# Fitting a nanobody to a SapC family protein

How can one binder satisfy a surface where oily side chains lie among charges, amides and exposed backbone? This site on a SapC family protein from Pseudomonadota mixes them across helices and loops, so a nanobody must cover nonpolar patches without stranding polar groups. All structures here are computed, and each verdict on binding comes from those models rather than from measurement.

Target sequence: MTEMLFYQRVIPLDSNAHRNLRIKPESGFGFAAKTNSVPLVSVEFAEAAKEYPIIFVKGSDDAFMPVALTGLRENENLFVDAAGKWQANYVPAFVRRYPFVTSVAAEKQLMVCVDEVADCLKRPDGMALFVNGKPSPYLAQALALLQEYQNHIPATQELSNRLAQFGLLMQTNIEAKMATGGNFGLVGGYIVDEKRLRALNKVKALQLFNSGLLALIYAHLISLGNFQKLLDRLAMREAG

Starting nanobody: EVQLVESGGGLVQAGGSLRLSCVASGIGASRYTMAWYRQPPGNERDWVATIYGGKTEYADSVKGRFTVSRDNAKNTLYLQMNSLEPEDTATYYCWDWDRIIWGQGTLVTVSS

Modelled complex:
């Protein structure tokens, strides 16, 4: 199984093998407590931009993907408190889909998998995932949300590909000193260069406008103001 | 901190109606997916209805009698319950799929 962010033992979800599995979804977000960024899909940008810096990162395949910053240091999530509560109005879909995930099979078929060691699945007082060999209403809805997430991946990849194709991404490193003498920095992040965006010729600019990608680009740019809010959250955590 | 607060529960005679409300506190409303669940005394929590993207779905036991709706300007989810039966007696909870939280619940008792 491919190792994924905060997933540990991902196996195919099966109505026989998991017939007795129960879930207590309100078990908290402790699983994400050490994650300083989470992937986003494009449909989330408008809500995520209200609370998170959205930046682009380059993966091992050199493709860019958007992420919400949740922390400023390795192994840090400034939105997950000691009780495992997520301290924001919007929880990114990548976090909400846990413990479920899709995997692409060799024939481009999606396979639903589950992290079999998830804490929310260790609760005998939870809701059943299967009833009479069929998904329970809870599981059916969780799978529908997972499918909706998957449906937005192509549009998200289109945004990232167009930004790269048009040469609009510039590397940025974020460094700061804390008053207590600590340092932190983020390396390997990318943002849209607004000068290059405004300098696009009319054909490229119209393509961004007509495709709806321009709205996502400006949501990303507006989101960068949330970096100060992350600094404030870090300062509050250090003070306590 | 976001909390969901249900209201509108109470005692009602069989055949009667109630309207439940679920108000989200905090900045911003759930924009996509919310649901109603209910927990009869001594039983597991059961799904009742879901609303997402302007679409609604209902459990077979409540179809035609219950209507879920929401008012995004007021950050409020509603459940209109008509033709109530004693089997509808339960604590009703709203569930927010966007924030992964439950409300505190409101008790509905349907007397025969």
């Amino acid at each position: 199984m491919t190792e994924m962010l905060f997933y540990q033992r991902v196996i195919p979800l099966d109505s026989n093998a998991h017939r007795n599995l129960r879930i207590k979804p309100e078990s908290g977000f402790g699983f994400a407590a050490k994650t300083n960024s989470v992937p986003l899909v494009s449909v989330e940008f408008a809500e995520a931009a209200k609370e998170y810096p959205i930046i682009f990162v380059k993966g091992s395949d050199d493709a860019f993907m958007p992420v919400a910053l949740t922390g400023l240091r390795e192994n840090e999530n400034l939105f997950v408190d000691a009780a495992g509560k997520w301290q924001a109005n919007y929880v990114p879909a990548f976090v909400r889909r846990y413990p479920f995930v899709t995997s692409v099979a060799a024939e481009k078929q999606l396979m639903v998998c589950v992290d079999e060691v998830a804490d929310c699945l260790k609760r005998p007082d939870g809701m059943a995932l299967f009833v009479n060999g069929k998904p329970s209403p809870y599981l059916a809805q969780a799978l529908a949300l997972l499918q909706e997430y998957q449906n937005h991946i192509p549009a998200t990849q289109e945004l990232s590909n167009r930004l790269a194709q048009f040469g609009l991404l510039m590397q940025t490193n974020i460094e700061a000193k804390m008053a207590t003498g600590g340092n932190f920095g983020l390396v390997g992040g990318y943002i849209v260069d607004e000068k290059r965006l405004r300098a696009l010729n009319k054909v490229k600019a119209l393509q961004l406008f007509n495709s709806g990608l321009l709205a996502l680009i400006y949501a990303h740019l507006i989101s960068l103001g949330n970096f100060q809010k992350l600094l404030d959250r870090l300062a509050m955590r250090e003070a306590g | 901190e976001v909390q969901l607060v249900e209201s509108g529960g109470g005692l009602v005679q069989a055949g009667g109606s109630l309207r439940l409300s679920c108000v989200a506190s905090g900045i911003g409303a759930s924009r996509y997916t919310m649901a109603w669940y209910r927990q009869p005394p001594g039983n597991e929590r059961d799904w009742v209805a879901t609303i997402y993207g302007g679409k609604t779905e209902y459990a077979d036991s409540v179809k035609g009698r219950f209507t879920v709706s929401r008012d995004n300007a007021k950050n409020t989810l509603y459940l209109q319950m008509n033709s109530l039966e004693p089997e509808d007696t339960a604590t009703y909870y709203c569930w927010d799929w966007d924030r992964i939280i439950w409300g505190q619940g409101t008790l509905v008792t349907v007397s025969s």

Numbering is sequential along each chain, following no antibody scheme. Initially, the binder's CDR3 loop rests Trp97 against target Tyr138, Gln141, Ala142 and Leu145, and Ile100 against target Pro25, Phe29 and Arg96. Binder Asp98 forms a salt bridge with that arginine.

## 1. Ile27 to His and Trp97 to Leu

Problem: How does the starting nanobody respond to changing Ile27 to His in CDR1 and Trp97 to Leu in CDR3?

Solution: The design ranks far worse and is dropped. Ile27 only grazes target Asn89, whereas Trp97 covers a helical patch. Leucine may fit that patch poorly, but the variant cannot be placed reliably, and neither edit is tested alone.

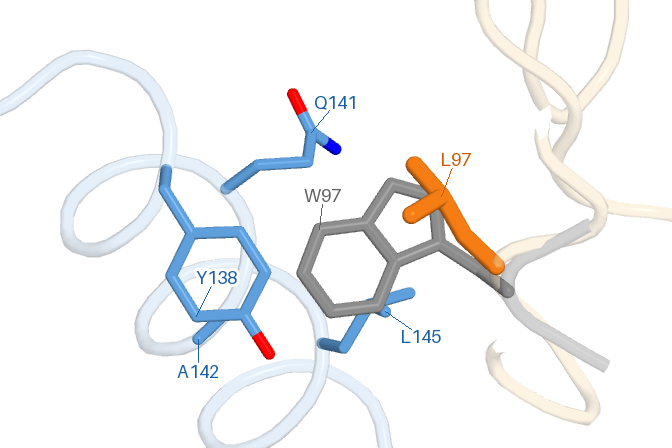
Trp97 to Leu, overlaid on the earlier pose, with the old side chain gray, the new one orange, and target Tyr138, Gln141, Ala142 and Leu145 blue. These views use one predicted model apiece and draw its polar contacts as dashes; some don't hold up in repeat predictions, and the text doesn't count them.

## 2. Thr33 to Trp

Problem: What follows from changing Thr33 to Trp in CDR1?

Solution: This design ranks far better and becomes the best design so far. Threonine scarcely reaches target Gln141 and Leu145, while tryptophan lies against Ala144 and Leu145, probably burying more nonpolar surface. Binder Thr50 and Trp97 gain hydrogen bonds to target Gln141. Trp97 also gains a backbone hydrogen bond to target Arg96 and gives up Leu145.

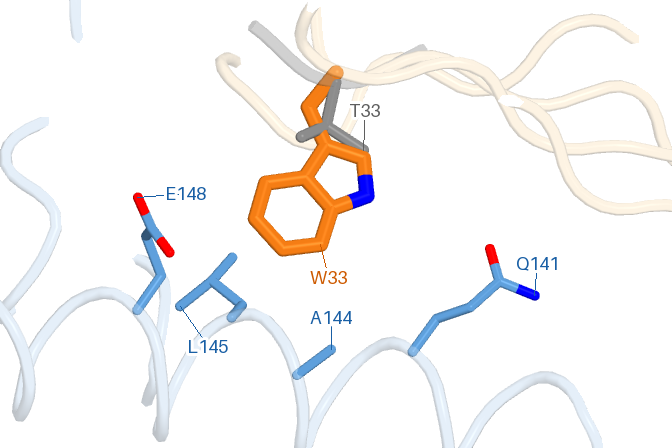
Thr33 to Trp beside target Gln141, Ala144, Leu145 and Glu148.

## 3. Glu57 to Leu

Problem: Does changing Glu57 to Leu in CDR2 matter?

Solution: The result is a poorer predicted binder, so glutamate stays. Neither residue holds a steady contact with the target, which leaves the decline unexplained.

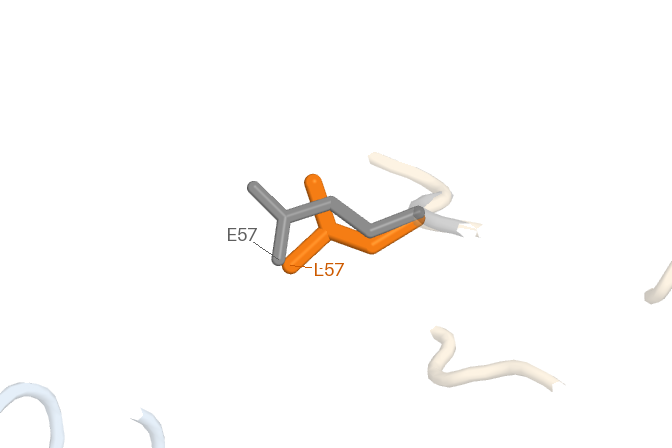
Glu57 to Leu, with no target residue near enough to draw.

## 4. Ile100 to Glu

Problem: What happens on changing Ile100 to Glu in CDR3?

Solution: The design ranks far lower and is discarded. Isoleucine nestles against target Pro25, Phe29 and Arg96, while the variant has no dependable pose. Glutamate could in principle pair with the arginine, but burying a charge beside two nonpolar rings probably costs more.

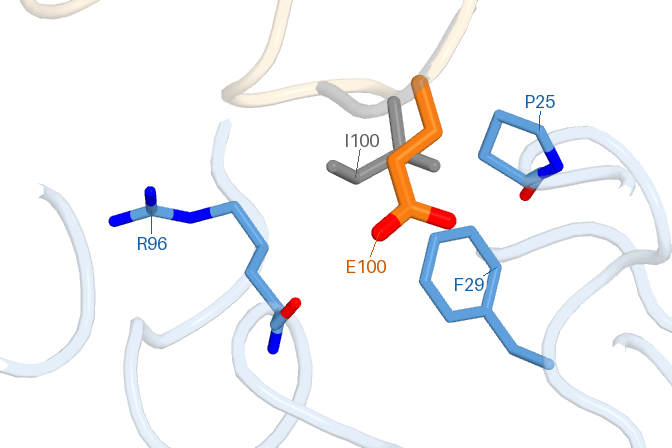
Ile100 to Glu beside target Pro25, Phe29 and Arg96.

## 5. Trp97 to Gln and Ile100 to Met

Problem: How do two CDR3 edits, Trp97 to Gln and Ile100 to Met, fare together?

Solution: They underperform heavily in silico, and neither is kept. Trp97 meets target Tyr138, Gln141 and Ala142, and Ile100 covers the patch around target Phe29. The variant's placement is too uncertain to show new contacts. Methionine stays nonpolar, making glutamine the likelier cause, though this design alone cannot establish that.

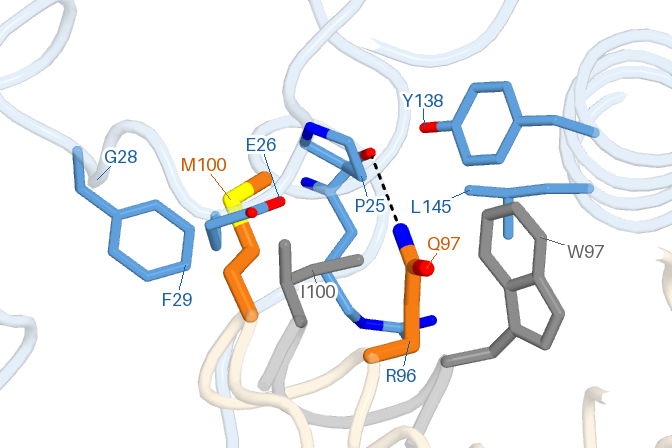
Trp97 to Gln and Ile100 to Met near target Pro25, Phe29, Arg96, Tyr138 and Leu145.

## 6. Arg31 to Lys

Problem: What does changing Arg31 to Lys in CDR1 do?

Solution: The ranking is about level, and arginine stays. In the best design so far it merely brushes target Val43, and lysine finds no lasting partner. Exchanging positive side chains at the rim seems to matter little.

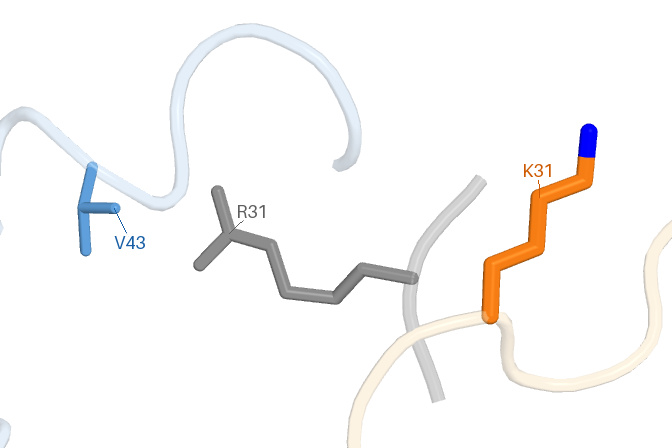
Arg31 to Lys near target Val43.

## 7. Thr50 to Arg

Problem: Where does the edit Thr50 to Arg in CDR2 leave the design?

Solution: It ranks far worse, so threonine remains. Thr50 sits against target Gln141 and hydrogen-bonds to it, whereas arginine yields no trustworthy pose. A long, charged side chain may crowd a spot suited to a small hydroxyl.

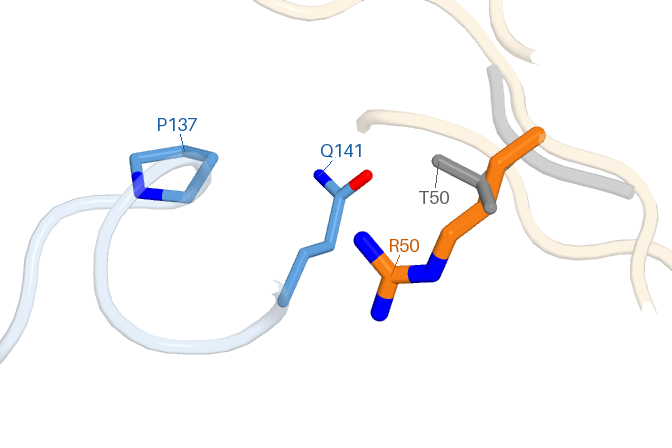
Thr50 to Arg, overlaid on the earlier pose, beside target Pro137 and Gln141.

## 8. Arg99 to Ile

Problem: What comes of changing Arg99 to Ile in CDR3?

Solution: A much poorer predicted binder results, and the edit is dropped. Arg99 hydrogen-bonds to the backbone of target Asn89. An isoleucine side chain cannot donate that bond, which may be why the model finds no convincing placement.

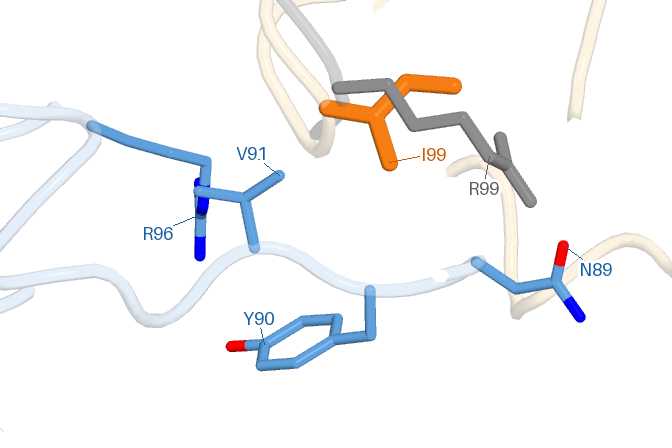
Arg99 to Ile beside target Asn89, Tyr90, Val91 and Arg96.

## 9. Trp97 to Gly and Ile100 to Met

Problem: What if CDR3 combines Trp97 to Gly with Ile100 to Met?

Solution: The pair outperforms the best design so far in silico, and both edits carry forward. Met100 keeps isoleucine's contacts with target Pro25, Phe29 and Arg96, while Gly97 keeps none of tryptophan's. The pose shifts: binder Trp33 leaves target Ala144 for Tyr138 and Gln141, hydrogen-bonding to the latter, and binder Tyr52 loses its hydrogen bond to target Glu148.

Design 5 differs only at position 97, so glycine is favored over glutamine here. Perhaps having no side chain lets Trp33 take over Trp97's role, while leucine or glutamine neither fills that role nor clears the way. Methionine's own effect is unknown.

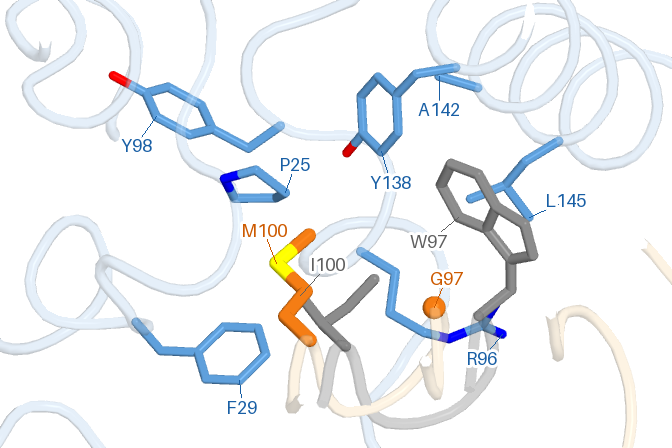
Trp97 to Gly and Ile100 to Met near target Pro25, Phe29, Arg96, Tyr138, Ala142 and Leu145.

## 10. Met100 to Trp

Problem: How does the edit Met100 to Trp in CDR3 compare?

Solution: It ranks far lower, and methionine is retained. The fit against target Pro25, Phe29 and Arg96 gives way to an uncertain pose. This patch accommodates isoleucine and methionine, so a rigid double ring is probably too bulky.

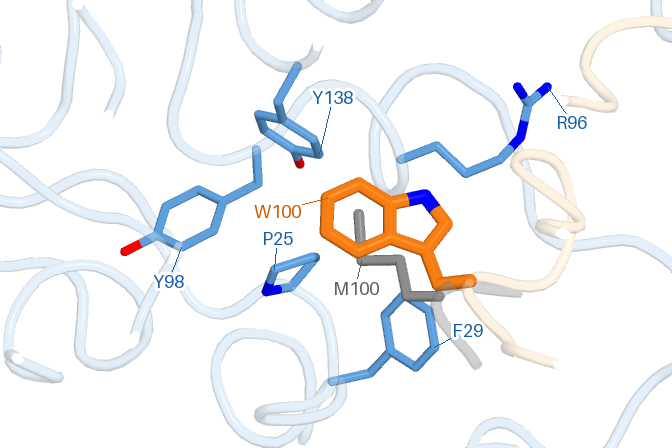
Met100 to Trp beside target Pro25, Phe29, Arg96, Tyr98 and Tyr138.

## 11. Tyr32 to Ser

Problem: What is the effect of changing Tyr32 to Ser in CDR1?

Solution: The design ranks worse and is set aside. Both residues only skim target Arg96, so the effect looks indirect. Binder Trp33 and Thr50 lose their hydrogen bonds to target Gln141. New ones, from binder Tyr52 to target Glu148 and binder Arg99 to target Trp86's backbone, apparently do not compensate.

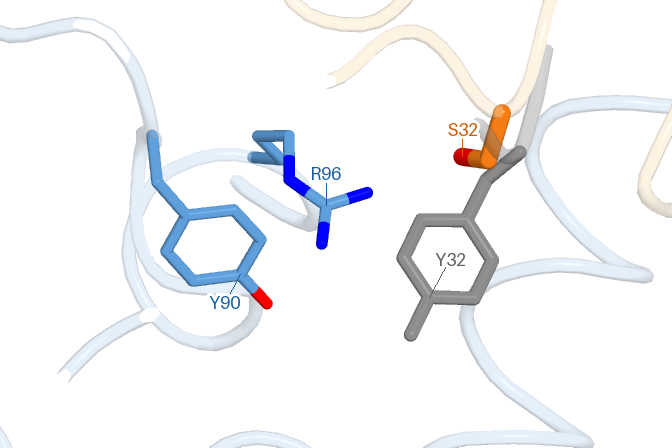
Tyr32 to Ser near target Tyr90 and Arg96.

## 12. Tyr32 to Asn

Problem: How does Tyr32 to Asn fare at the same CDR1 position?

Solution: It also underperforms in silico, so tyrosine stays. Contact with target Arg96 remains marginal. Binder Tyr52 gains hydrogen bonds to target Glu148 and Leu145's backbone, but the same bonds to Gln141 vanish, as does binder Arg99's bond to target Ala88's backbone. Both replacements suggest that tyrosine's ring helps position its neighbors.

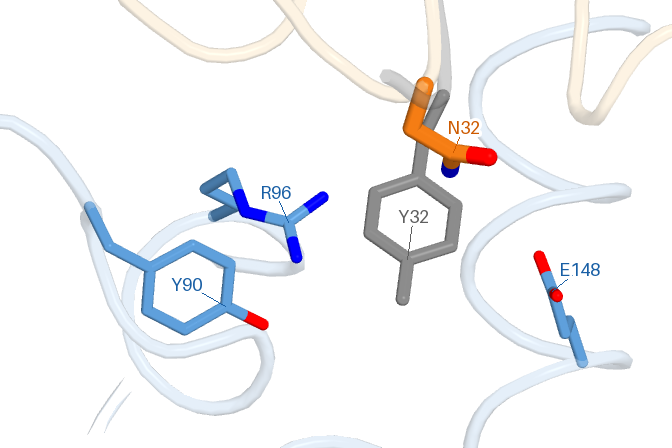
Tyr32 to Asn near target Tyr90, Arg96 and Glu148.

## 13. Tyr52 to Ile

Problem: What does changing Tyr52 to Ile in CDR2 bring?

Solution: The design ranks higher and becomes the best design so far. Tyrosine touches target Gln141 and Ala144, isoleucine only Gln141. However, binder Glu57 now hydrogen-bonds to that glutamine, and binder Tyr32 meets target Glu148. The smaller side chain may let these residues settle against the helix.

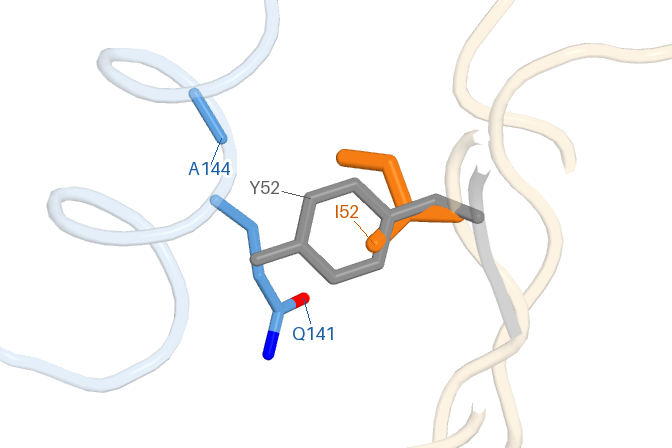
Tyr52 to Ile beside target Gln141 and Ala144.

## 14. Gly97 to Lys and Asp98 to Glu

Problem: How do Gly97 to Lys and Asp98 to Glu work together in CDR3?

Solution: They give a far poorer predicted binder with no reliable pose, and both are dropped. Gly97 has no steady partner, while Asp98 forms the salt bridge with target Arg96. Lysine may crowd the interface, or the longer glutamate may misalign the bridge, but the two effects cannot be separated.

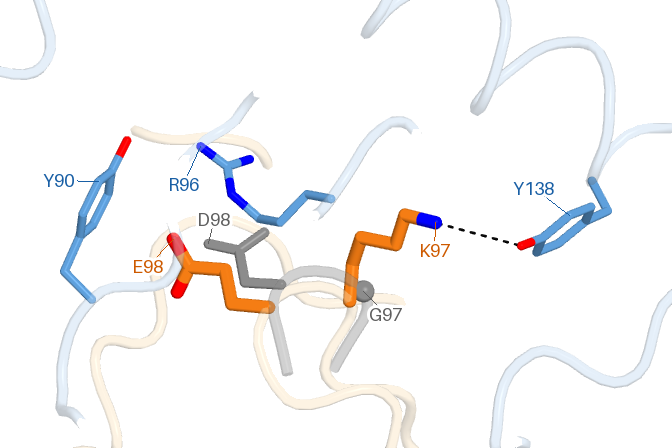
Gly97 to Lys and Asp98 to Glu near target Tyr90, Arg96 and Tyr138.

## What this target wants

Design 13 is the best overall and ranks far better than the start. It carries Thr33 to Trp, Tyr52 to Ile, Trp97 to Gly and Ile100 to Met.

Final sequence: EVQLVESGGGLVQAGGSLRLSCVASGIGASRYWMAWYRQPPGNERDWVATIIGGKTEYADSVKGRFTVSRDNAKNTLYLQMNSLEPEDTATYYCWDGDRMIWGQGTLVTVSS

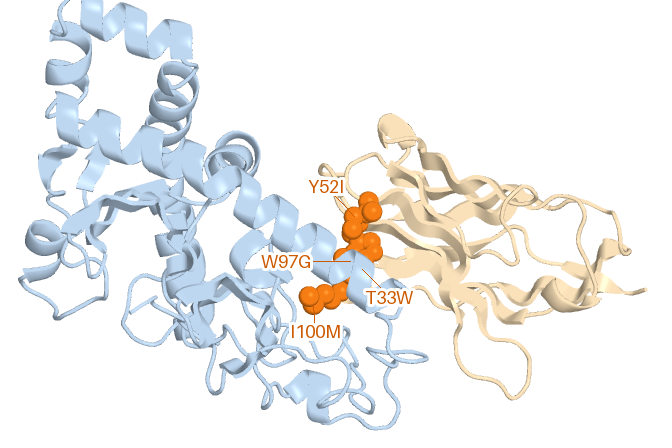
The final complex, with the target pale blue, the binder pale orange, and side chains that differ from the start as orange spheres.

Along the target helix, the predictions favor a large aromatic at binder position 33, with tyrosine beside it at 32. They also favor surrounding target Gln141 with hydrogen bonds from binder Trp33, Thr50 and Glu57, plus the compact, nonpolar Ile52.

In CDR3, they favor glycine at 97 alongside methionine at 100, where a medium-sized nonpolar side chain covers target Pro25 and Phe29. Binder Asp98 pairs with target Arg96, and binder Arg99 donates hydrogen bonds to the backbone of target Ala88 and Asn89. The binder's Tyr37, Glu44, Trp47, Trp95 and Trp102 also make modelled contacts but are untested.

The predictions disfavor glutamate or tryptophan at 100, arginine at 50, small polar residues at 32, leucine at 57 and isoleucine at 99. Leucine, glutamine and lysine at 97 also accompany large drops, though each appears only with a second edit.